Engineer: The target is the chromophore lyase CpcS/CpeS from Oscillatoriophycideae: MDIQEFINLCAGKWFSQRTSYQLAAQKVANNKAEITIDLLAADAADVVQLCLENNCQSHTSLGGWKATWDNSVDYGQPKKIGSSYLVWLPSQNAWQGKLITSDGKSASLGEYHLRSDQALTLTIEDNHHRIEERIWFASPNLRLRTSIIQSASGDRQTVFYSEIRKMVASK

The starting minibinder is: MSEEELFERLVRFYREGEYAQVQADLVMFAVENGLDAEELARRFLEALREKGGDPDEKLFQLYMKNVPKNVEFIREYLQ

Here is the predicted structure of the unmutated complex.
């Protein structure tokens, strides 16, 4: 599977279960959300704008996506709804490149690497955090992610996501 | 937490259908205790079978196969 096929497989609606381990605090948290990933073409306005702001040419990108999360399925939890953007900027090879990610307020630059074992690794670093995330498809409808987040203070958090594709309401 | 206490907790998660939690807790226990991920998973699957679970269920196996991959990933990062 190449990077474009991997990105395309990420698209859709997902029921996401999240377990976070904060080792220094010995705390474990569990959360649920619906995540929607909508693909964006390279000429989409949000992709063009993010590329311009980061001195990149959007026509050379693989496009991007908008990820929206909504924790309304996590009954009894404070409501959290948000979105983020991601733009894929390939290198000369088909397996790695750069990325831009944005929450609408600030952007971060990173790298991606589609490994030979079909795991996609993302590395994102800003002034406050370094994030390394690995994404696997255990099947086309089961997306597994593991994120390691290290803050500037040295605190580490390990997060596991299990994401099951939601059936399209066409039925 | 002992391995036996972990496995009792994991059998409860398995019975509830919380396979993602089983995977996550096995990974973190292996990382925190310096254990071989495949051996820990094997011991848990034996315990699960003894308790009447089905370690060979296809969906469950998708999570269990991810345990060694996650342990490797976390150990590589923590180096």
């Amino acid at each position: 599977m190449d990077i474009q096929e991997f990105i395309n497989l990420c698209a859709g609606k997902w029921f996401s279960q999240r377990t976070s381990y904060q080792l220094a605090a010995q705390k474990v948290a569990n959360n649920k959300a619906e995540i929607t990933i909508d693909l964006l073409a390279a000429d989409a306005a949000d992709v063009v704008q993010l590329c311009l702001e980061n001195n990149c040419q959007s026509h050379t990108s693989l496009g991007g996506w908008k990820a929206t999360w909504d924790n309304s399925v996590d009954y009894g939890q404070p409501k959290k709804i948000g979105s983020s953007y991601l733009v894929w900027l390939p290198s000369q090879n088909a397996w790695q490149g750069k990325l831009i990610t944005s929450d609408g307020k600030s952007a971060s630059l990173g790298e991606y690497h589609l490994r030979s074992d079909q795991a996609l690794t993302l590395t994102i670093e800003d002034n406050h955090h370094r994030i390394e995330e690995r994404i696997w498809f255990a099947s086309p409808n089961l997306r597994l992610r593991t994120s390691i987040i290290q803050s500037a203070s040295g605190d580490r958090q390990t997060v596991f996501y299990s994401e099951i594709r939601k059936m399209v309401a066409s039925k | 937490m002992s391995e036996e206490e972990l496995f009792e907790r994991l059998v409860r998660f398995y019975r509830e259908g919380e396979y993602a939690q089983v995977q996550a807790d096995l990974v973190m226990f292996a990382v925190e205790n310096g254990l071989d991920a495949e051996e820990l998973a094997r011991r848990f699957l034996e315990a699960l079978r003894e308790k009447g679970g089905d370690p060979d269920e296809k969906l469950f196996q998708l999570y269990m196969k991810n345990v060694p991959k996650n342990v490797e990933f976390i150990r590589e990062y923590l180096q």

Analyst: All structures and binding effects here are computed predictions that experiments would have to confirm.

Engineer: Would you keep the binder's L59E variant or drop it?

Analyst: Drop it; predicted binding suffers badly. Leu59, in binder helix 4, has no stable contact with the target, while glutamate rests against target Leu23. A charge beside a hydrophobic side chain may be a poor match.

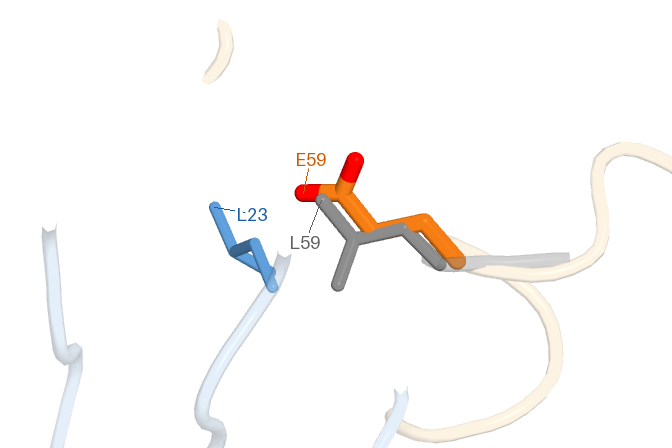
L59E near target Leu23, with the old binder overlaid on the new pose, the old side chain gray, the new one orange and the target residue blue. Each close-up shows one of several predicted models, with close polar atoms joined by dashes; the discussion ignores those that don't recur across predictions.

Engineer: What is the net effect of Q21R?

Analyst: A large predicted gain, making this the current lead. Gln21 in helix 2 has no steady partner, but arginine lies against target Thr19 and Asn30 and hydrogen-bonds to the latter, probably helped by its reach and donor groups. The pose shifts too: binder Asn66 now hydrogen-bonds to target Arg134 and touches Trp136, and binder Lys69 meets Arg134.

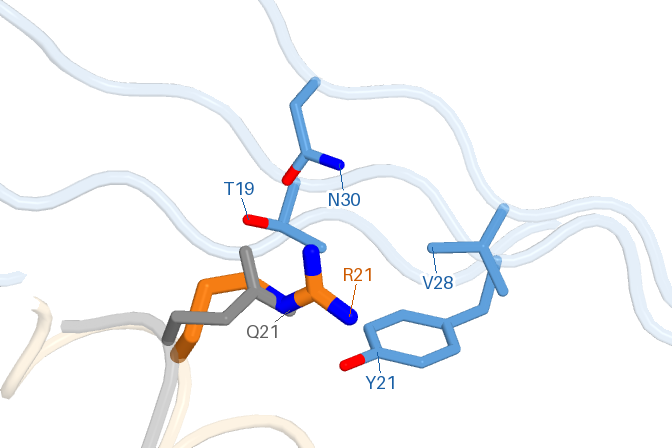
Q21R with target Thr19, Tyr21, Val28 and Asn30.

Engineer: Does D25E raise binding?

Analyst: It doesn't; it lowers predicted binding. Binder Asp25 hydrogen-bonds to target Tyr21 through both backbone and side chain, whereas glutamate only grazes it, and binder Arg21 leaves target Thr19. The charge is unchanged, so the extra length is the likely problem.

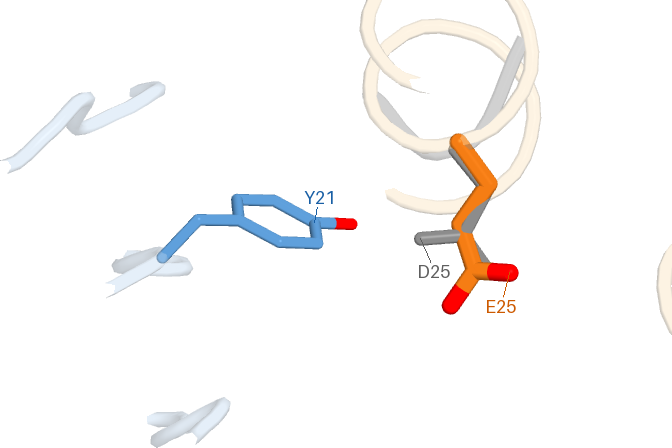
D25E beside target Tyr21.

Engineer: Would you keep L78M?

Analyst: Drop it; it is predicted to bind far worse. Leu78 in helix 4 sits against target Leu23 and Arg156. Branched leucine may fit better than flexible methionine, but the variant cannot be placed reliably, so that is tentative.

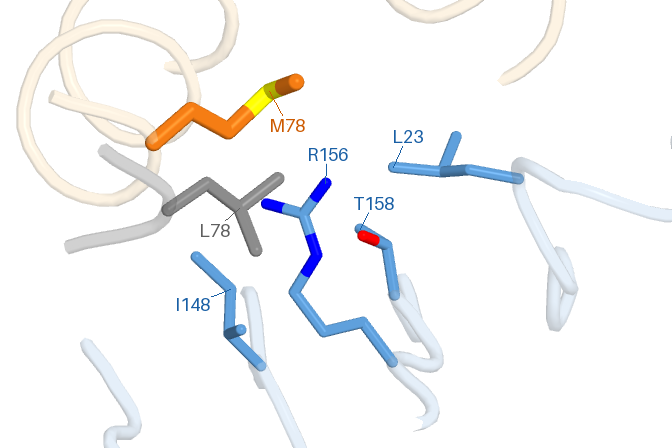
L78M with target Leu23, Ile148, Arg156 and Thr158.

Engineer: What is the net effect of E18N, A24F and L78Y together?

Analyst: A large computed loss. Binder Asn18 hydrogen-bonds to target Gln17, which glutamate only brushes. Phe24 adds target Thr19 and Val28 to alanine's contacts, and Tyr78 trades target Arg156 for a hydrogen bond to Thr158. However, binder Asp25 loses its bonds to target Tyr21, which bonds to binder Glu32 instead. Added bulk may disturb the fit, though no swap can be singled out.

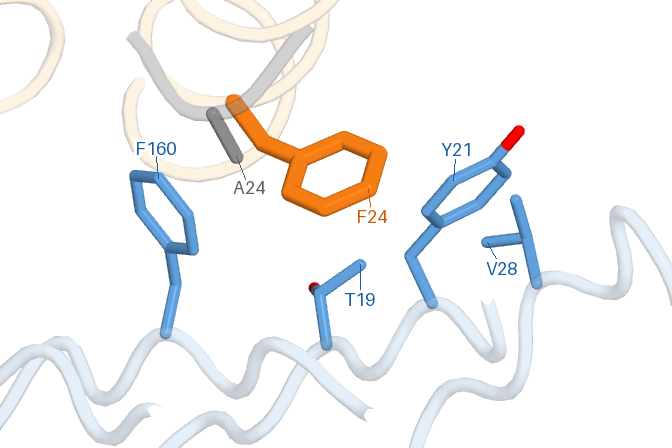
A24F with target Thr19, Tyr21, Val28 and Phe160.

Engineer: Say whether combining R21Y, M28Y and F73D raises binding.

Analyst: It doesn't; predicted binding falls sharply, with no dependable pose. In the current lead, Arg21 bonds to target Asn30, Met28 touches target Tyr21, Thr158 and Phe160, and Phe73 covers target Glu132, Glu133, Arg134, Thr146 and Ile148. Aspartate could put a charge near those glutamates, but the other swaps may also contribute.

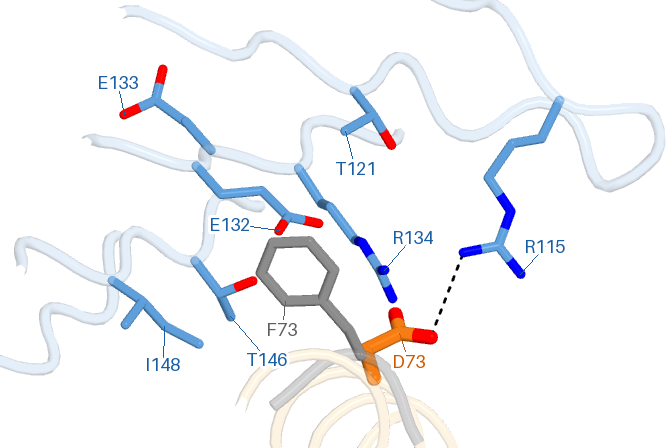
F73D with target residues including Glu132, Arg134 and Ile148.

Engineer: Keep or drop N70Y?

Analyst: Drop it; modelled binding is much weaker. Binder Asn70 hydrogen-bonds to target Arg134 and Thr146. Tyrosine instead contacts target Trp136, Leu144, Thr146 and Phe160 and bonds to the Tyr161 backbone. Yet binder Arg21, Met28 and Tyr63 all give up contacts, suggesting that the ring fits at its neighbours' expense.

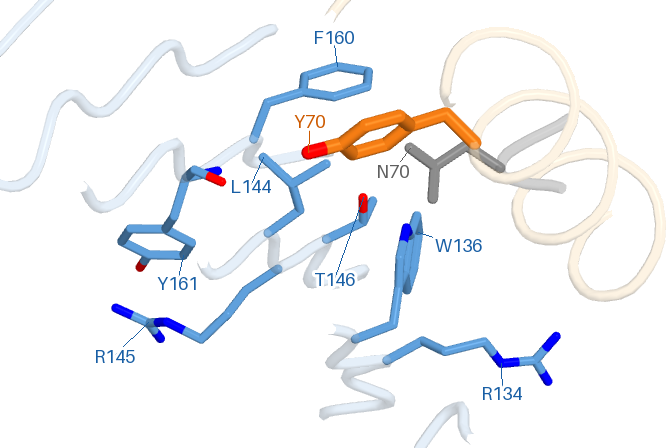
N70Y with target residues including Trp136, Leu144, Thr146 and Phe160.

Engineer: What does R21A do overall?

Analyst: It brings a large predicted loss. Arginine's contacts with target Thr19 and Asn30 vanish, and the binder takes another pose, with alanine just skimming target Thr146. Arginine probably helps set the binder's orientation.

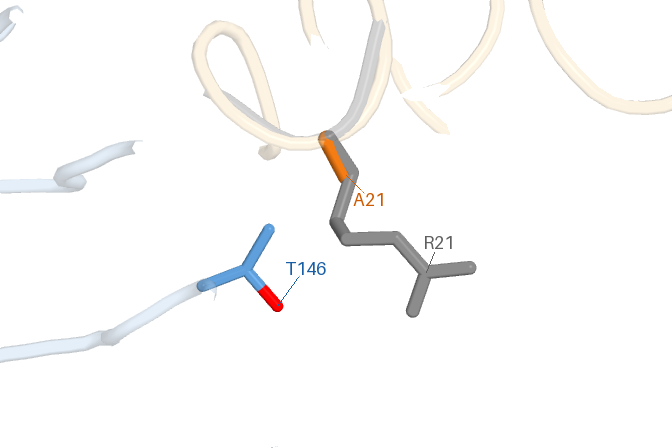
R21A near target Thr146, with the old binder overlaid on the new pose.

Engineer: Does A24V raise binding?

Analyst: No, expected binding drops steeply. Binder Ala24 nestles against target Tyr21 and Phe160. Valine also reaches target Thr19, but binder Arg21 loses that contact, Asp25 loses its backbone bond to target Tyr21, and Asn66 its bond to target Arg134. The space seems too tight for a branched side chain.

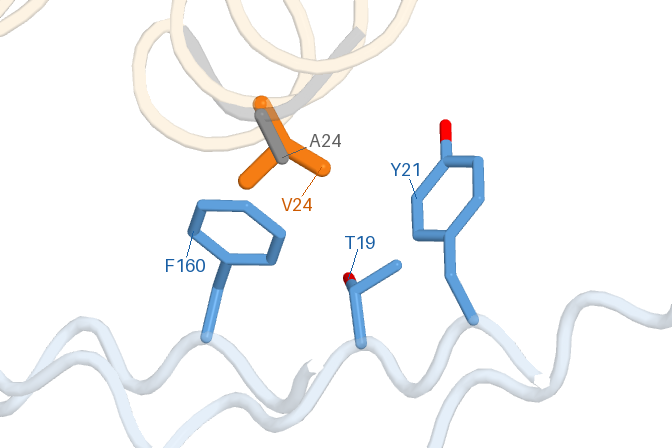
A24V with target Thr19, Tyr21 and Phe160.

Engineer: Would you keep A20Q?

Analyst: Drop it; predicted binding suffers greatly. Binder Ala20 lightly touches target Ser162, while glutamine meets target Thr146 and Thr158 in a shifted pose. Binder Arg21, Leu62 and Asn66 lose contacts, so accommodating the polar amide may cost more than it returns.

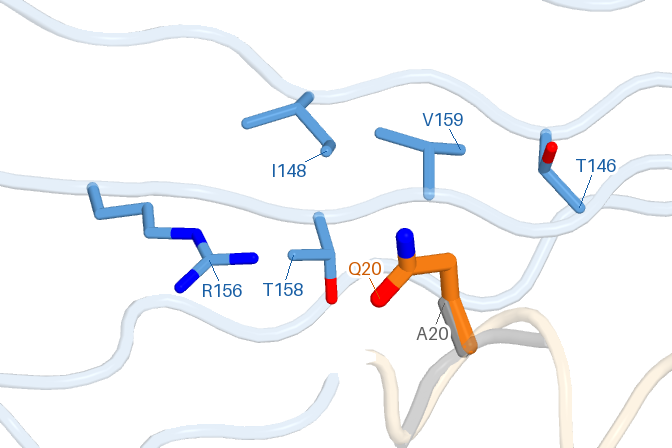
A20Q near target Thr146 and Thr158, with the old binder overlaid on the new pose.

Engineer: What is the net effect of A20L, Y63S and I74N?

Analyst: A large predicted loss, with no trustworthy pose. In the current lead, Tyr63 lies against target Leu142 and Leu144 and hydrogen-bonds to Ser162, while Ile74 contacts target Thr146, Ile148, Thr158 and Phe160. Small polar replacements plausibly strip away hydrophobic contact, but the swaps' effects cannot be separated.

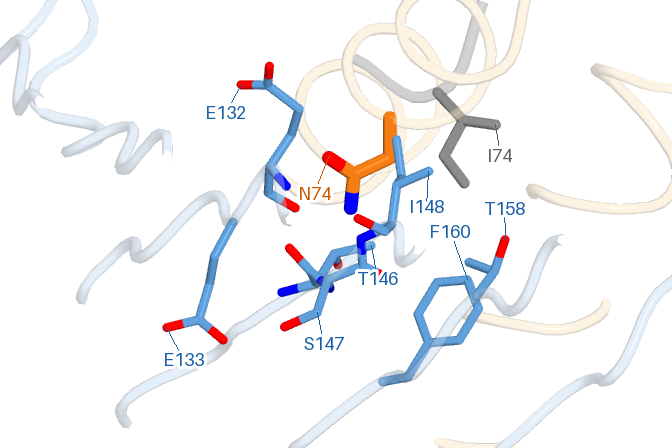
I74N overlaid on the earlier pose, near target Thr146, Ile148, Thr158 and Phe160.

Engineer: Do D25V, Y63I and F73L together raise binding?

Analyst: They don't; computed binding is far lower and the placement uncertain. Valine cannot make binder Asp25's side-chain bond to target Tyr21, isoleucine lacks Tyr63's hydroxyl for target Ser162, and leucine offers less surface than Phe73. Any of these could matter.

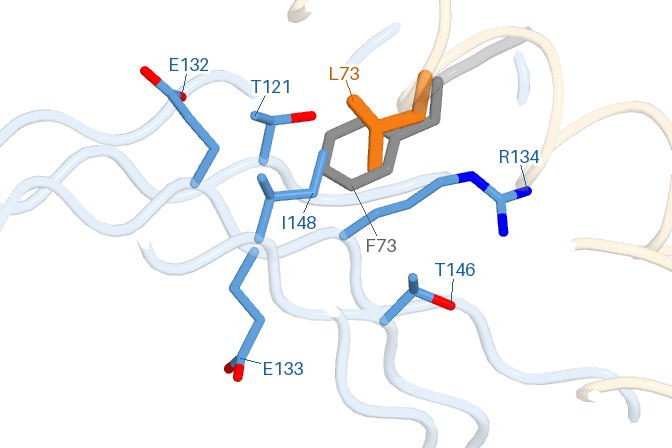
F73L overlaid on the earlier pose, near target Glu132, Arg134 and Ile148.

Engineer: Keep or drop the variant with E18D, L62I and F73S?

Analyst: Drop it; predicted binding is much worse, and no reliable pose emerges. In the current lead, Glu18 hardly reaches target Gln17, and Leu62 rests on target Ala138 and Leu142. Losing binder Phe73's ring is the most drastic chemical change, though that doesn't prove it is the cause.

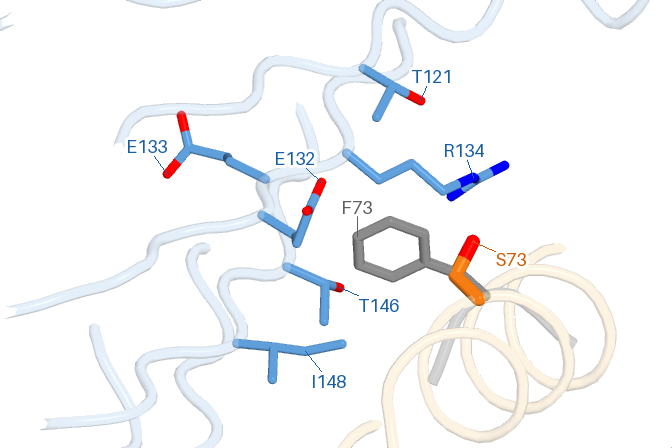
F73S overlaid on the earlier pose, near target Glu132, Arg134 and Thr146.

Engineer: What is the net effect of R21E?

Analyst: A heavy modelled loss. The binder adopts a different pose, where glutamate forms a salt bridge with target Arg134 and a hydrogen bond to Thr146. These apparently cannot replace the arrangement arginine supports at target Thr19 and Asn30.

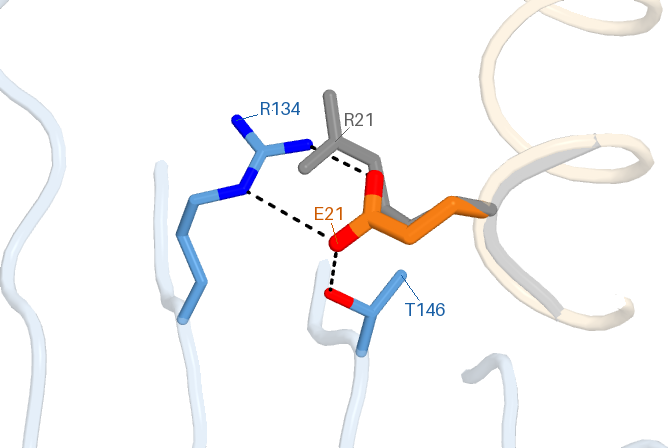
R21E with target Arg134 and Thr146, the old binder overlaid on the new pose.

Engineer: Say whether A24G, N66V and K69E raise binding.

Analyst: They don't; predicted binding falls a long way. Binder Gly24 makes a backbone bond to target Tyr21 but lacks alanine's contact with Phe160. Val66 keeps target Trp136 but loses Leu144 and the bond to Arg134. Binder Lys69 sits near positive target Arg134, and glutamate ends up near negative target Asp117, perhaps exchanging one repulsion for another. Each swap's share is unknown.

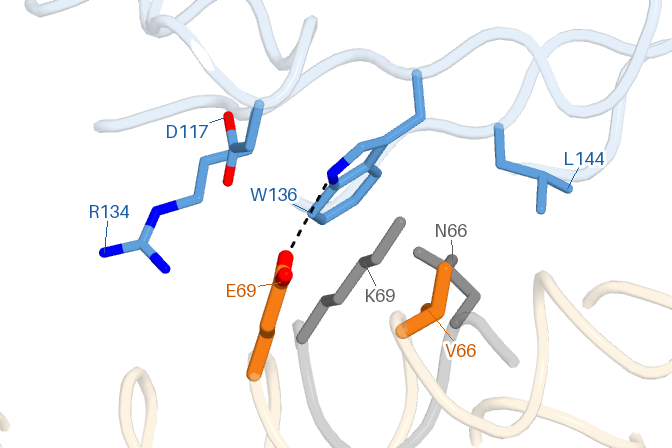
K69E and N66V with target Asp117, Arg134, Trp136 and Leu144.

Engineer: Would you keep the variant with A20L, E57D and N70T?

Analyst: Keep it; predicted binding improves, and it becomes the current lead. Binder Leu20 spreads across target Gln17, Arg18, Phe160, Tyr161 and Ser162, where alanine makes little contact. Thr70 gives up asparagine's hydrogen bonds but touches target Thr146 and Phe160. Binder loop position 57 has no lasting contact either way. Better filling around Leu20 is a plausible explanation, but it is never tested alone, and it also appears in the losing variant with Y63S and I74N.

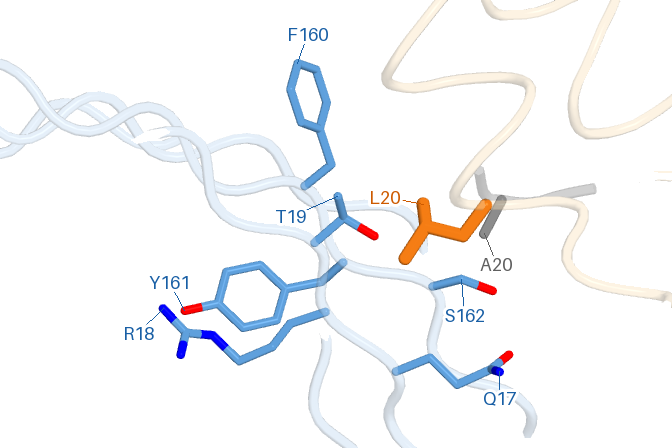
A20L with target Gln17, Arg18, Thr19, Phe160, Tyr161 and Ser162.

Engineer: What is the net effect of A24V, E32R and F73W?

Analyst: A large predicted loss. Binder Arg32 gains a hydrogen bond to target Tyr21, but Val24 loses alanine's contact with that ring, and Asp25 its backbone bond to it. Binder Trp73 touches the same residues as phenylalanine. A24V is harmful alone in the earlier lead, so it may contribute here.

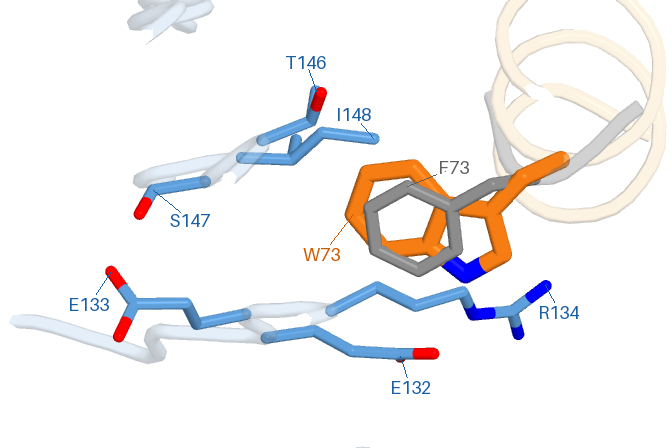
F73W with target residues including Glu132, Arg134, Thr146 and Ile148.

Engineer: Does D25L raise binding?

Analyst: It doesn't; computed binding is far weaker. Binder Asp25's hydrogen bonds to target Tyr21 disappear, the pose changes, and leucine finds no steady partner. Together with D25E, this suggests that both length and hydrogen bonding matter here.

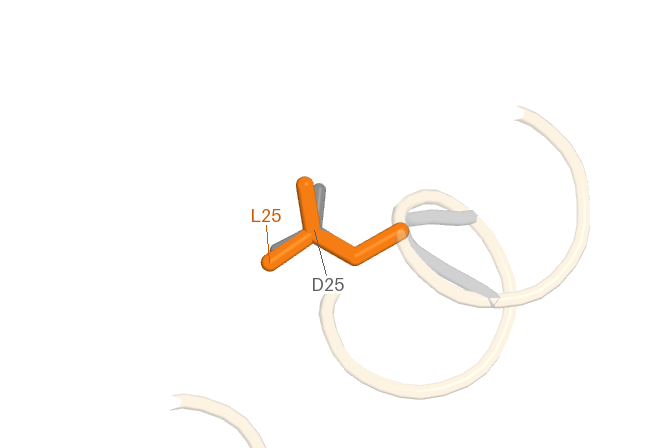
D25L, with the old binder overlaid on the new pose and no target residue close enough to draw.

Engineer: Which design is best overall?

Analyst: The one carrying Q21R, A20L, E57D and N70T, predicted to bind far better than the start through a confidently modelled interface: MSEEELFERLVRFYREGEYLRVQADLVMFAVENGLDAEELARRFLEALREKGGDPDDKLFQLYMKNVPKTVEFIREYLQ

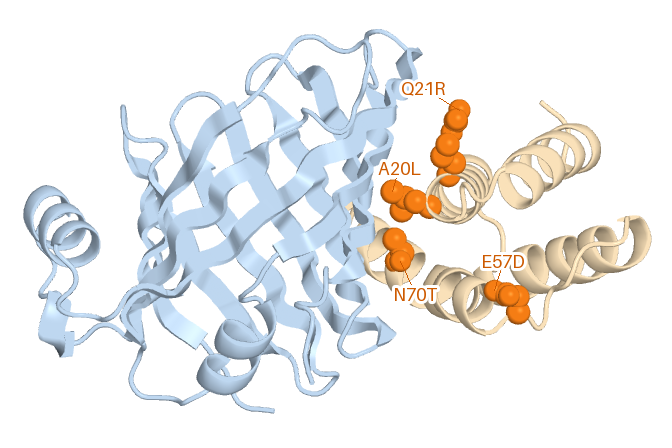
The final complex, with the target pale blue, the binder pale orange and side chains that differ from the start as orange spheres.

Engineer: What does this target want from a binder?

Analyst: The predictions favor two helices laid across its strands. On binder helix 2, the clearest preferences are arginine at 21 to reach target Asn30, a small alanine at 24 against target Tyr21 and Phe160, and a short aspartate at 25 to hydrogen-bond to that tyrosine. Hydrophobic binder Leu20, Val27 and Met28 surround target Phe160.

On helix 4, they favor leucine at 62 and tyrosine at 63 by target Leu142, asparagine at 66 bonding to target Trp136, and a compact residue at 70. Binder Phe73 and Ile74 supply hydrophobic cover for target Thr146 and Ile148, and Leu78 meets target Arg156. Much of that evidence comes from combined swaps, and binder Glu76's salt bridges to target Arg115 and Arg134 are untested.

The predictions argue against extra bulk at binder position 24, a large ring at 70, small polar residues at 63, 73 or 74, and new contacts that come at the cost of the established pose.